# Tuning a minibinder against an archaeal PIN domain protein

Target, a PIN domain-containing protein from Archaea: MEKALYDTNVLIDAVKSGKTLNGYTTVLNIVEFPRALELGLTGITPSLEDYLLAIKISQAMVKKGTPVPAVDAIVAAVAMNRELTLITRDKHFEWIKEEFEELNLQSV

Starting binder, 66 residues: MKFENPFTEEEFREVARAAREFLEEGQRDPDLSDEQKERYAREYEAFMRTAEADLRFSQRLERARQ

This is the structural model for those sequences.
Amino acid sequence: MEKALYDTNVLIDAVKSGKTLNGYTTVLNIVEFPRALELGLTGITPSLEDYLLAIKISQAMVKKGTPVPAVDAIVAAVAMNRELTLITRDKHFEWIKEEFEELNLQSV
Amino acid sequence: MKFENPFTEEEFREVARAAREFLEEGQRDPDLSDEQKERYAREYEAFMRTAEADLRFSQRLERARQ
């Protein structure tokens, strides 16, 4: 999955199980779990456009009544702006996808 | 590990301006409850902390290159 963006929980599982991953993660996920550096992924630093989209996502989720953490909104924005598939165990992203159908999401 | 597109101080200032504008819009929205307005403020603060951490990390990456 070369167009994959991996969320923190998936990175943790990969390191602990010795699995190999190919693709991307964000600097925000690395800050949460620094051992992700061991995986040899490409780290994305969110762009201005990612942050601007993340603000819109966060505001929409507050209005919906299902607010999500800022990091999740930013990670979703990174995935959407680059047409990456976000690989995650976190239900917050399912809530985001309900409002932003263009988010490509794969639950693991 | 390879890192792409480090976040700049100029970009941080644009994010901060945009985030503040959205916060203020939410505070003025008559359709939002007081509880929702408080959530807007909390998410704004969390968002700004995240963007600041990203800026600091990006500045360290830039110094390491030169």
């Amino acid at each position: 999955m070369e167009k994959a963006l991996y969320d923190t929980n998936v990175l943790i599982d990969a390191v602990k199980s010795g699995k190999t991953l190919n693709g991307y993660t964000t600097v925000l996920n690395i800050v949460e779990f620094p051992r992700a550096l061991e995986l040899g992924l490409t780290g994305i630093t969110p762009s201005l456009e990612d942050y601007l989209l993340a603000i819109k996502i966060s505001q929409a989720m507050v209005k919906k009544g299902t607010p999500v953490p800022a990091v999740d909104a930013i990670v979703a924005a990174v995935a959407m702006n680059r047409e990456l598939t976000l690989i995650t165990r976190d239900k917050h992203f399912e809530w985001i996808k309900e409002e932003f159908e263009e988010l490509n999401l794969q639950s693991v | 590990m390879k890192f792409e597109n480090p976040f700049t101080e100029e970009e941080f200032r644009e994010v901060a301006r945009a985030a503040r504008e959205f916060l203020e819009e939410g505070q003025r929205d008559p359709d939002l409850s007081d509880e929702q307005k408080e959530r807007y403020a909390r998410e704004y603060e969390a968002f700004m902390r995240t963007a600041e951490a990203d800026l600091r990390f990006s500045q360290r990456l830039e110094r390491a290159r030169q």

The binder brings a short strand and two helices to the site. The strand pairs with the target's edge at Gly43 and Thr45, while the helices cover a largely hydrophobic face running from target Val27 and Leu28, past Tyr51 and Ile55, to Val62. All structures and outcomes here come from computation, not from laboratory measurement.

## Helix 2 and the strand

Round 1 tries Phe7Tyr/Gln36His/Tyr40Phe/Phe57Val. Phe7 rests on target Tyr51, Gln36 on target Val62, Tyr40 on target Gln59 and Val62, and Phe57 on target Val27. The set is predicted to be strongly deleterious. The complex can no longer be modelled with confidence, so there are no new contacts to interpret and no single mutation to blame.

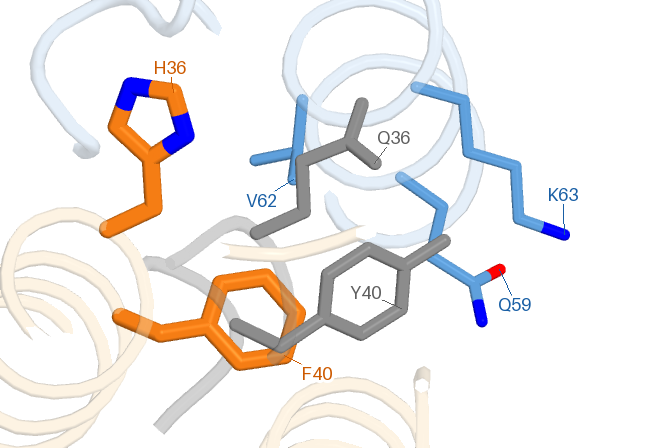
Tyr40Phe and Gln36His near target Gln59, Val62 and Lys63, with old side chains gray, new ones orange and target residues blue. Here and below, any dashes link polar atoms that lie close in one sampled model; the text goes by what most predictions agree on, which may be fewer bonds.

Round 2 makes Lys2Glu, at a strand residue that forms a backbone hydrogen bond with target Gly43. The charge reversal is predicted to be neutral. The bond survives, probably because main-chain pairing asks little of this side chain.

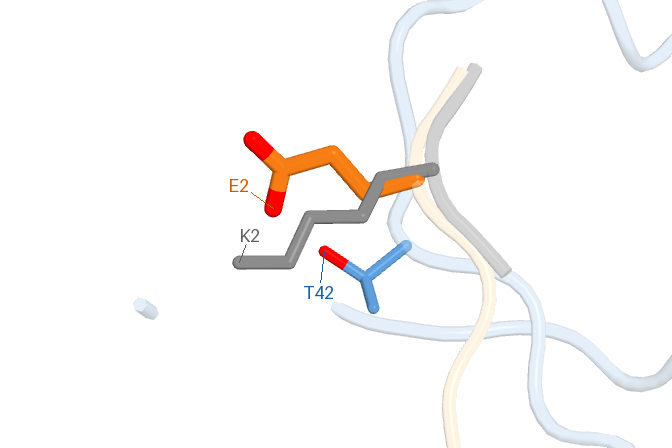
Lys2Glu beside target Thr42.

Round 3 is Glu4Lys/Asn5Arg/Ala51Val/Phe57Asn. Glu4 lies against target Thr42 and hydrogen-bonds to Gly43 and Thr45, while Asn5 grazes target Thr45 and Arg82. Ala51 meets target Tyr51, and Phe57 meets target Val27. Together they are computed to be unfavorable. Lys4 loses the strand hydrogen bonds, and Asn57 shifts to target Val31. Weaker pairing is a plausible cause, though it is not isolated.

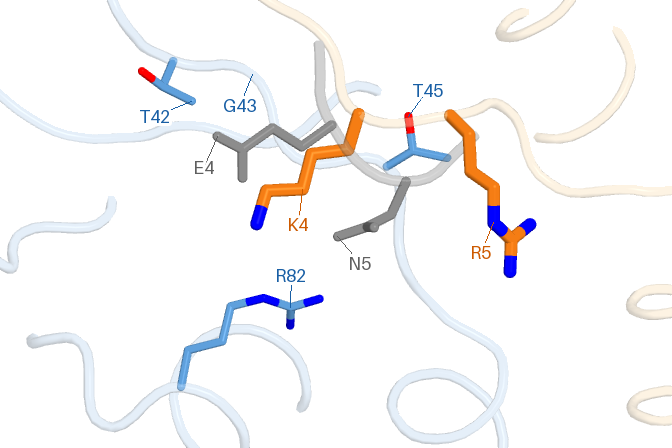
Glu4Lys and Asn5Arg near target Thr42, Gly43, Thr45 and Arg82.

## Around target Tyr51

In round 4, Asp54Tyr replaces a residue that both touches and hydrogen-bonds to target Tyr51. The prediction is deleterious. The new ring reaches target Val27, Thr45 and Pro46, but that packing apparently cannot make up for the lost hydrogen bond.

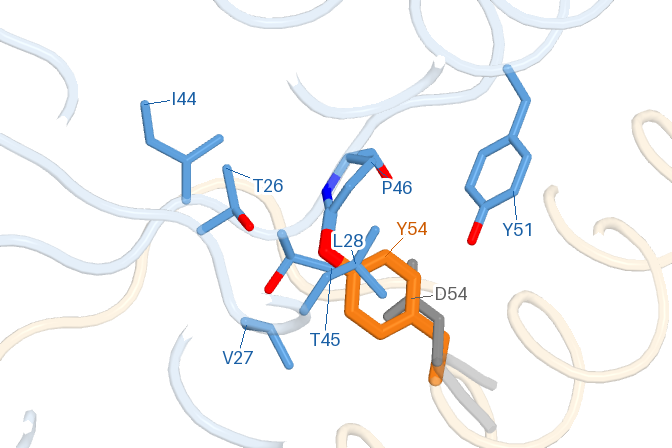
Asp54Tyr among target Val27, Leu28, Thr45, Pro46 and Tyr51.

Round 5 tests Thr50Ser, where the threonine sits against target Leu28 and Ile74. Removing one methyl group is computed to be strongly favorable, and this design becomes the current lead. Ser50 keeps only the Leu28 contact. Elsewhere, Phe3 reaches target Val27, Phe7 reaches target Ser47, and Asn5 hydrogen-bonds to target Thr45 through the backbone. Dropping the beta branch may let the whole binder settle more closely.

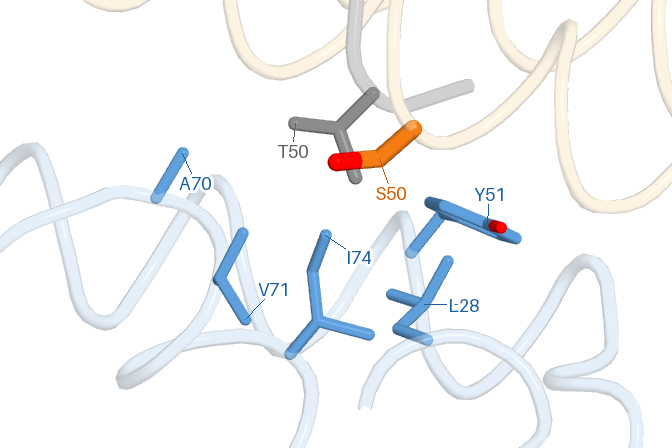
Thr50Ser near target Leu28, Tyr51 and Ile74.

Round 6 introduces Phe7Met in the loop, where the ring contacts target Ser47 and Tyr51. It is predicted to be deleterious. Methionine keeps only Tyr51, and the binder also loses the contacts of Asn5 with target Thr45, Glu11 with target Leu48 and Asp54 with target Tyr51. In this background, the ring may help hold its neighbors in place.

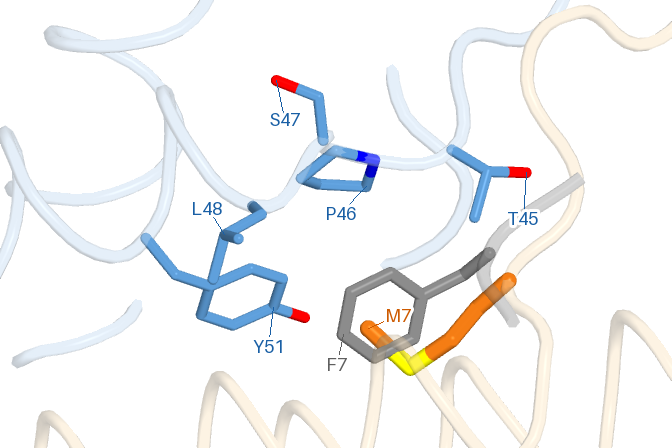
Phe7Met beside target Ser47, Leu48 and Tyr51.

## The loop and the middle of helix 2

Round 7 combines Lys2Asn/Asn5Gly/Pro6Ala/Ala53Thr. Lys2 pairs with target Gly43, Asn5 hydrogen-bonds to target Thr45, Pro6 skims that same threonine, and Ala53 has no consistent partner. The combination is predicted to be beneficial and becomes the current lead. Asn2 keeps the pairing, Gly5 loses its bond, and Thr53 now meets target Leu28 and Val31. That added packing could explain the gain, but so could a more flexible loop.

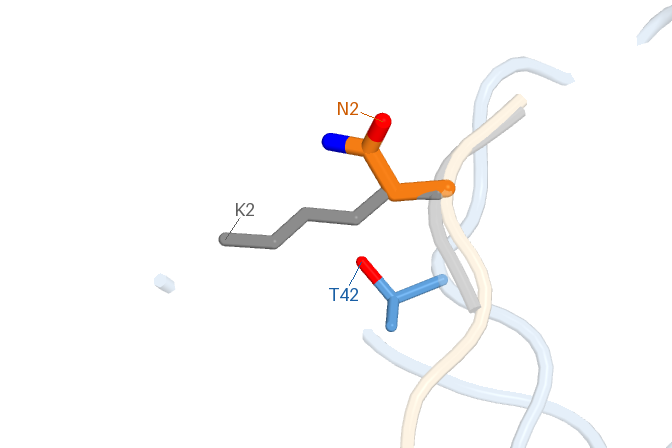
Lys2Asn beside target Thr42.

Round 8 applies Phe7Met/Glu25Asn/Glu43Asn. In the current lead, Phe7 touches target Ser47 and Tyr51, Glu25 hydrogen-bonds to target Gln59 and forms a salt bridge with Lys63, and Glu43 bonds to the backbone of target Ala70. The result is computed to be favorable, so all three carry forward.

Met7 again keeps only Tyr51, and Asn25 lets go of the target. Asn43, however, hydrogen-bonds to target Ser58 and the Val68 backbone while resting on Ala70. An amide can both donate and accept hydrogen bonds, which may suit this spot. Since Phe7Met was unfavorable alone, either its companions outweigh it or the remodelled loop accommodates it.

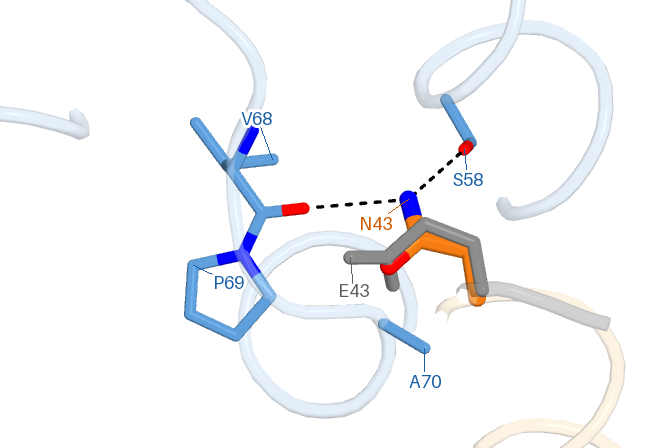
Glu43Asn among target Ser58, Val68, Pro69 and Ala70.

## The Val27, Leu28 and Val31 patch

Round 9 brings Met7Asn/Thr53Trp/Phe57Ile. The outgoing residues contact target Tyr51, target Leu28 and Val31, and target Val27, respectively. This trio is computed to be highly unfavorable. Asn7 trades Tyr51 for a hydrogen bond to the target Pro46 backbone, and Ile57 stays on Val27. Trp53 keeps only Val31, and Asp54 also leaves target Leu28. Reduced cover of Tyr51 and Leu28 may be the cost.

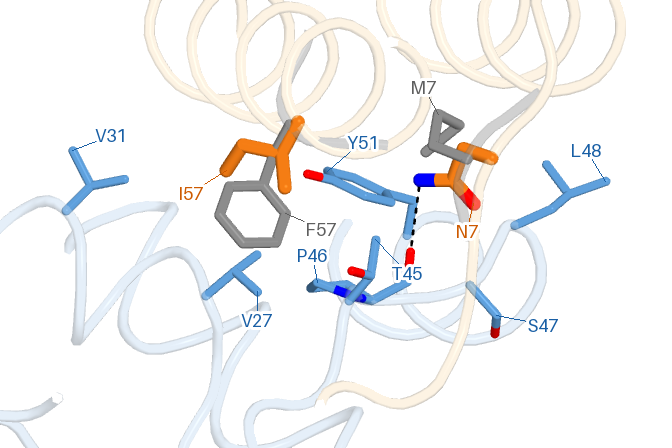
Met7Asn and Phe57Ile with target Val27, Val31, Pro46 and Tyr51.

Round 10 is Phe22Leu/Thr53Ile/Asp54Tyr/Phe57Tyr. Phe22 covers target Ile55, Ser58 and Gln59, while Thr53 and Phe57 cover the patch. Asp54 touches target Leu28, Thr45 and Pro46 and hydrogen-bonds to Tyr51. A strongly deleterious effect is predicted. Ile53 and Tyr57 disengage, Leu22 loses Ser58, and Tyr54 swaps the Tyr51 bond for one to the Leu28 backbone. Three enlarged side chains may crowd this end of the helix.

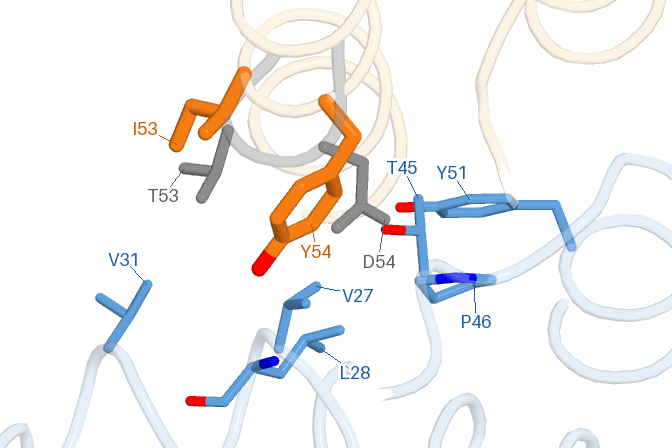
Asp54Tyr and Thr53Ile near target Val27, Leu28, Val31 and Tyr51.

## Helix 1 and the ends of the site

Round 11 tries Glu11Tyr/Val15Phe/Ser50Asp. Glu11 touches target Leu48, Val15 touches target Leu48 and Tyr51, and Ser50 touches target Leu28 and Tyr51. The net effect is predicted to be neutral, leaving the current lead in place. Tyr11 stays on Leu48, Phe15 extends to target Leu52 and Ile55, and Asp50 reaches target Ile74. Extra packing might offset a charge placed among hydrophobic residues, or each mutation may simply be tolerated.

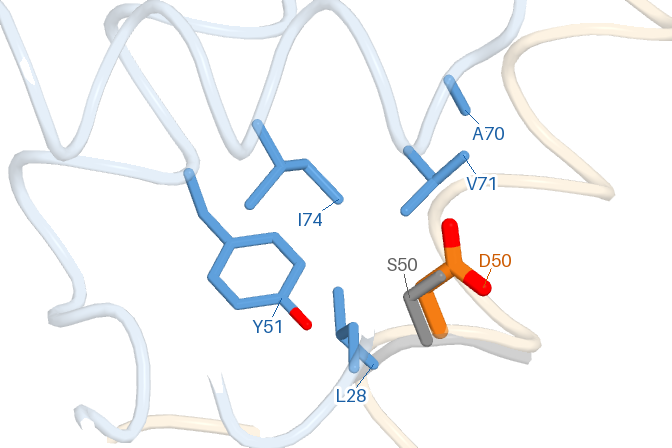
Ser50Asp near target Leu28, Tyr51 and Ile74.

Round 12 makes Phe3Tyr, at a ring lying over target Gly43. It is computed to make no real difference. The contact is unchanged, suggesting that the hydroxyl fits but finds nothing useful to do.

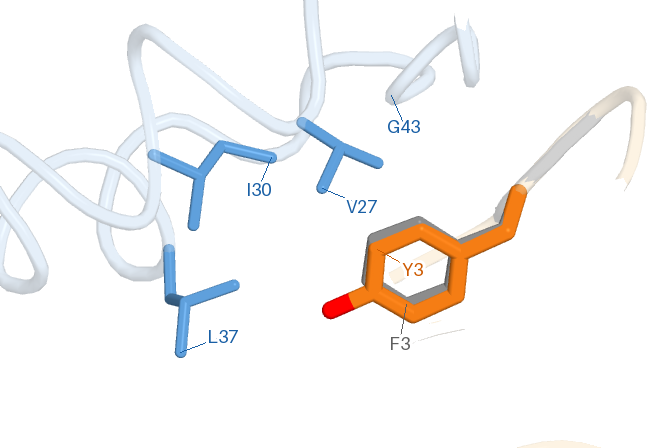
Phe3Tyr with target Val27, Ile30, Leu37 and Gly43.

## The helical face and its rim

Round 13 tests Met1Ile/Gly5Leu/Glu14Ile/Phe47Met. Met1 contacts target Ile30, Leu37 and Leu41, Gly5 brushes target Thr45, and Glu14 meets target Leu48. Phe47 nestles among target Ala54, Ile55, Ser58, Ala70 and Ile74. The set is computed to be very unfavorable. Ile1 loses Ile30, and Met47 gives up Ser58 and Ala70 while picking up target Tyr51. Leu5 gains a backbone bond to Thr45, and Ile14 keeps Leu48. Poorer filling of the central pocket is a reasonable suspect.

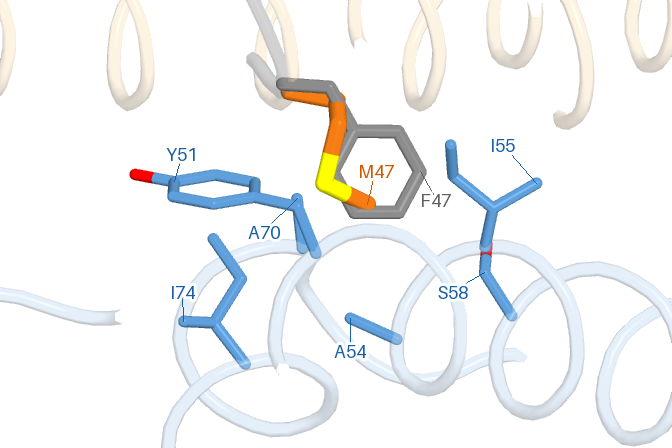
Phe47Met among target Tyr51, Ala54, Ile55, Ser58, Ala70 and Ile74.

In round 14, Arg39Asp changes a residue leaning on target Val62 and Pro67. The prediction is neutral. Aspartate retains both contacts, so neither the length nor the charge of arginine seems necessary here.

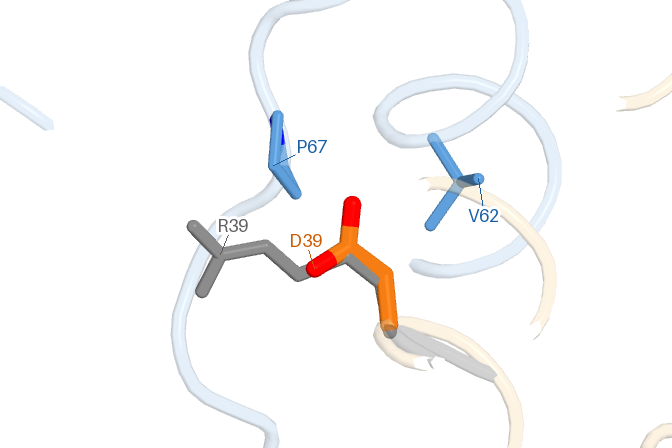
Arg39Asp beside target Val62 and Pro67.

## The strand and the polar contacts of helix 2

Round 15 combines Phe3Met/Glu4Asn/Asn43Gly/Thr53Asn. Phe3 covers target Gly43, and Glu4 touches target Thr42 while pairing with Gly43 and Thr45. Asn43 bonds to target Ser58 and Val68, and Thr53 sits on target Leu28 and Val31. These are predicted to be severely deleterious. The strand pairing holds, although the Thr42 contact goes. Gly43 and Asn53 of the binder both disengage, and Ser50 and Asp54 come off target Leu28, so the damage probably lies mainly along helix 2.

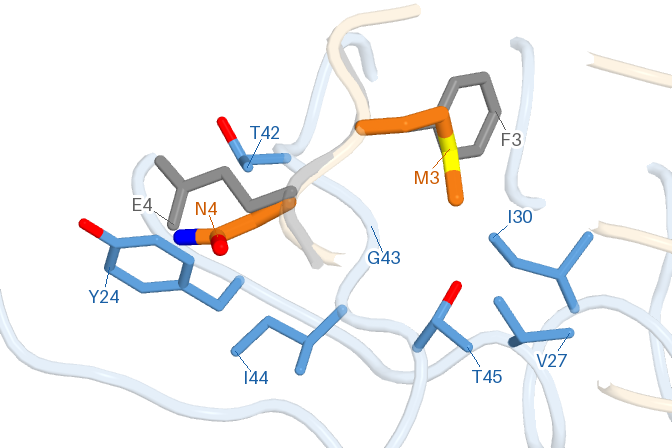
Glu4Asn and Phe3Met along target Thr42, Gly43, Ile44 and Thr45.

Round 16 is Glu11Lys/Glu14Lys/Gln36Ser/Asp54Glu. Both glutamates touch target Leu48, Gln36 touches target Val62 and bonds to its backbone, and Asp54 bonds to target Tyr51. The outcome is computed to be unfavorable. Glu54 preserves its bond and Lys14 its contact, but Lys11 and Ser36 scarcely reach their partners, and Tyr40 leaves target Gln59. Loosening at these edges may account for the loss.

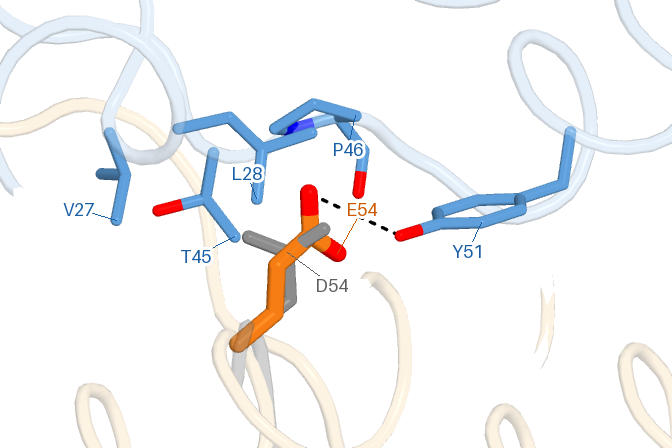
Asp54Glu near target Leu28, Thr45, Pro46 and Tyr51.

## What the target asks of a binder

The best design comes from round 8 and carries Lys2Asn/Asn5Gly/Pro6Ala/Phe7Met/Glu25Asn/Glu43Asn/Thr50Ser/Ala53Thr. Its interface is confidently modelled and is predicted to be far more favorable than the starting one.

Final binder: MNFEGAMTEEEFREVARAAREFLENGQRDPDLSDEQKERYARNYEAFMRSAETDLRFSQRLERARQ

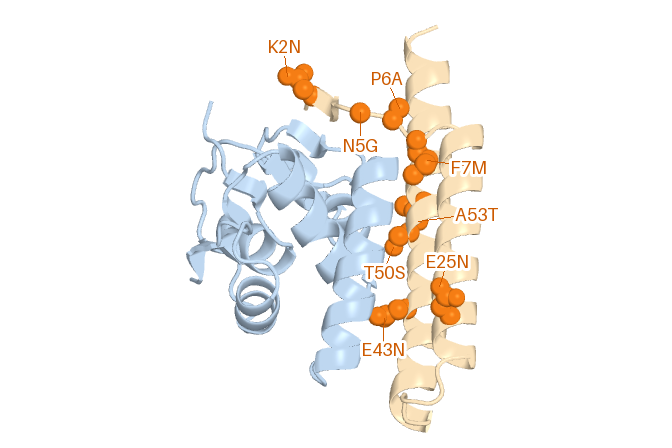
The final complex, with the target pale blue, the binder pale orange and side chains that differ from the start as orange spheres.

The predictions favor a strand paired with target Gly43 and Thr45, plus a closely seated second helix. The clearest single-mutation evidence supports a small, unbranched serine over threonine at binder position 50, and aspartate over tyrosine at 54, where it hydrogen-bonds to target Tyr51.

Grouped mutations give less certain support to Asn43 bonding with target Ser58 and Val68, Phe47 filling the pocket by target Ile55 and Ile74, and a modest Thr53 alongside Phe57 on the Val27, Leu28 and Val31 patch. Position 7 appears to want a hydrophobic side chain against target Tyr51, with methionine's value depending on context.

Binder positions 2 and 39 tolerate charge reversal, and position 3 takes either phenylalanine or tyrosine. The predictions argue against bulk at 53 and 54, uncovering target Leu28, and giving up the hydrogen bonds made by binder residues 4, 36 and 43.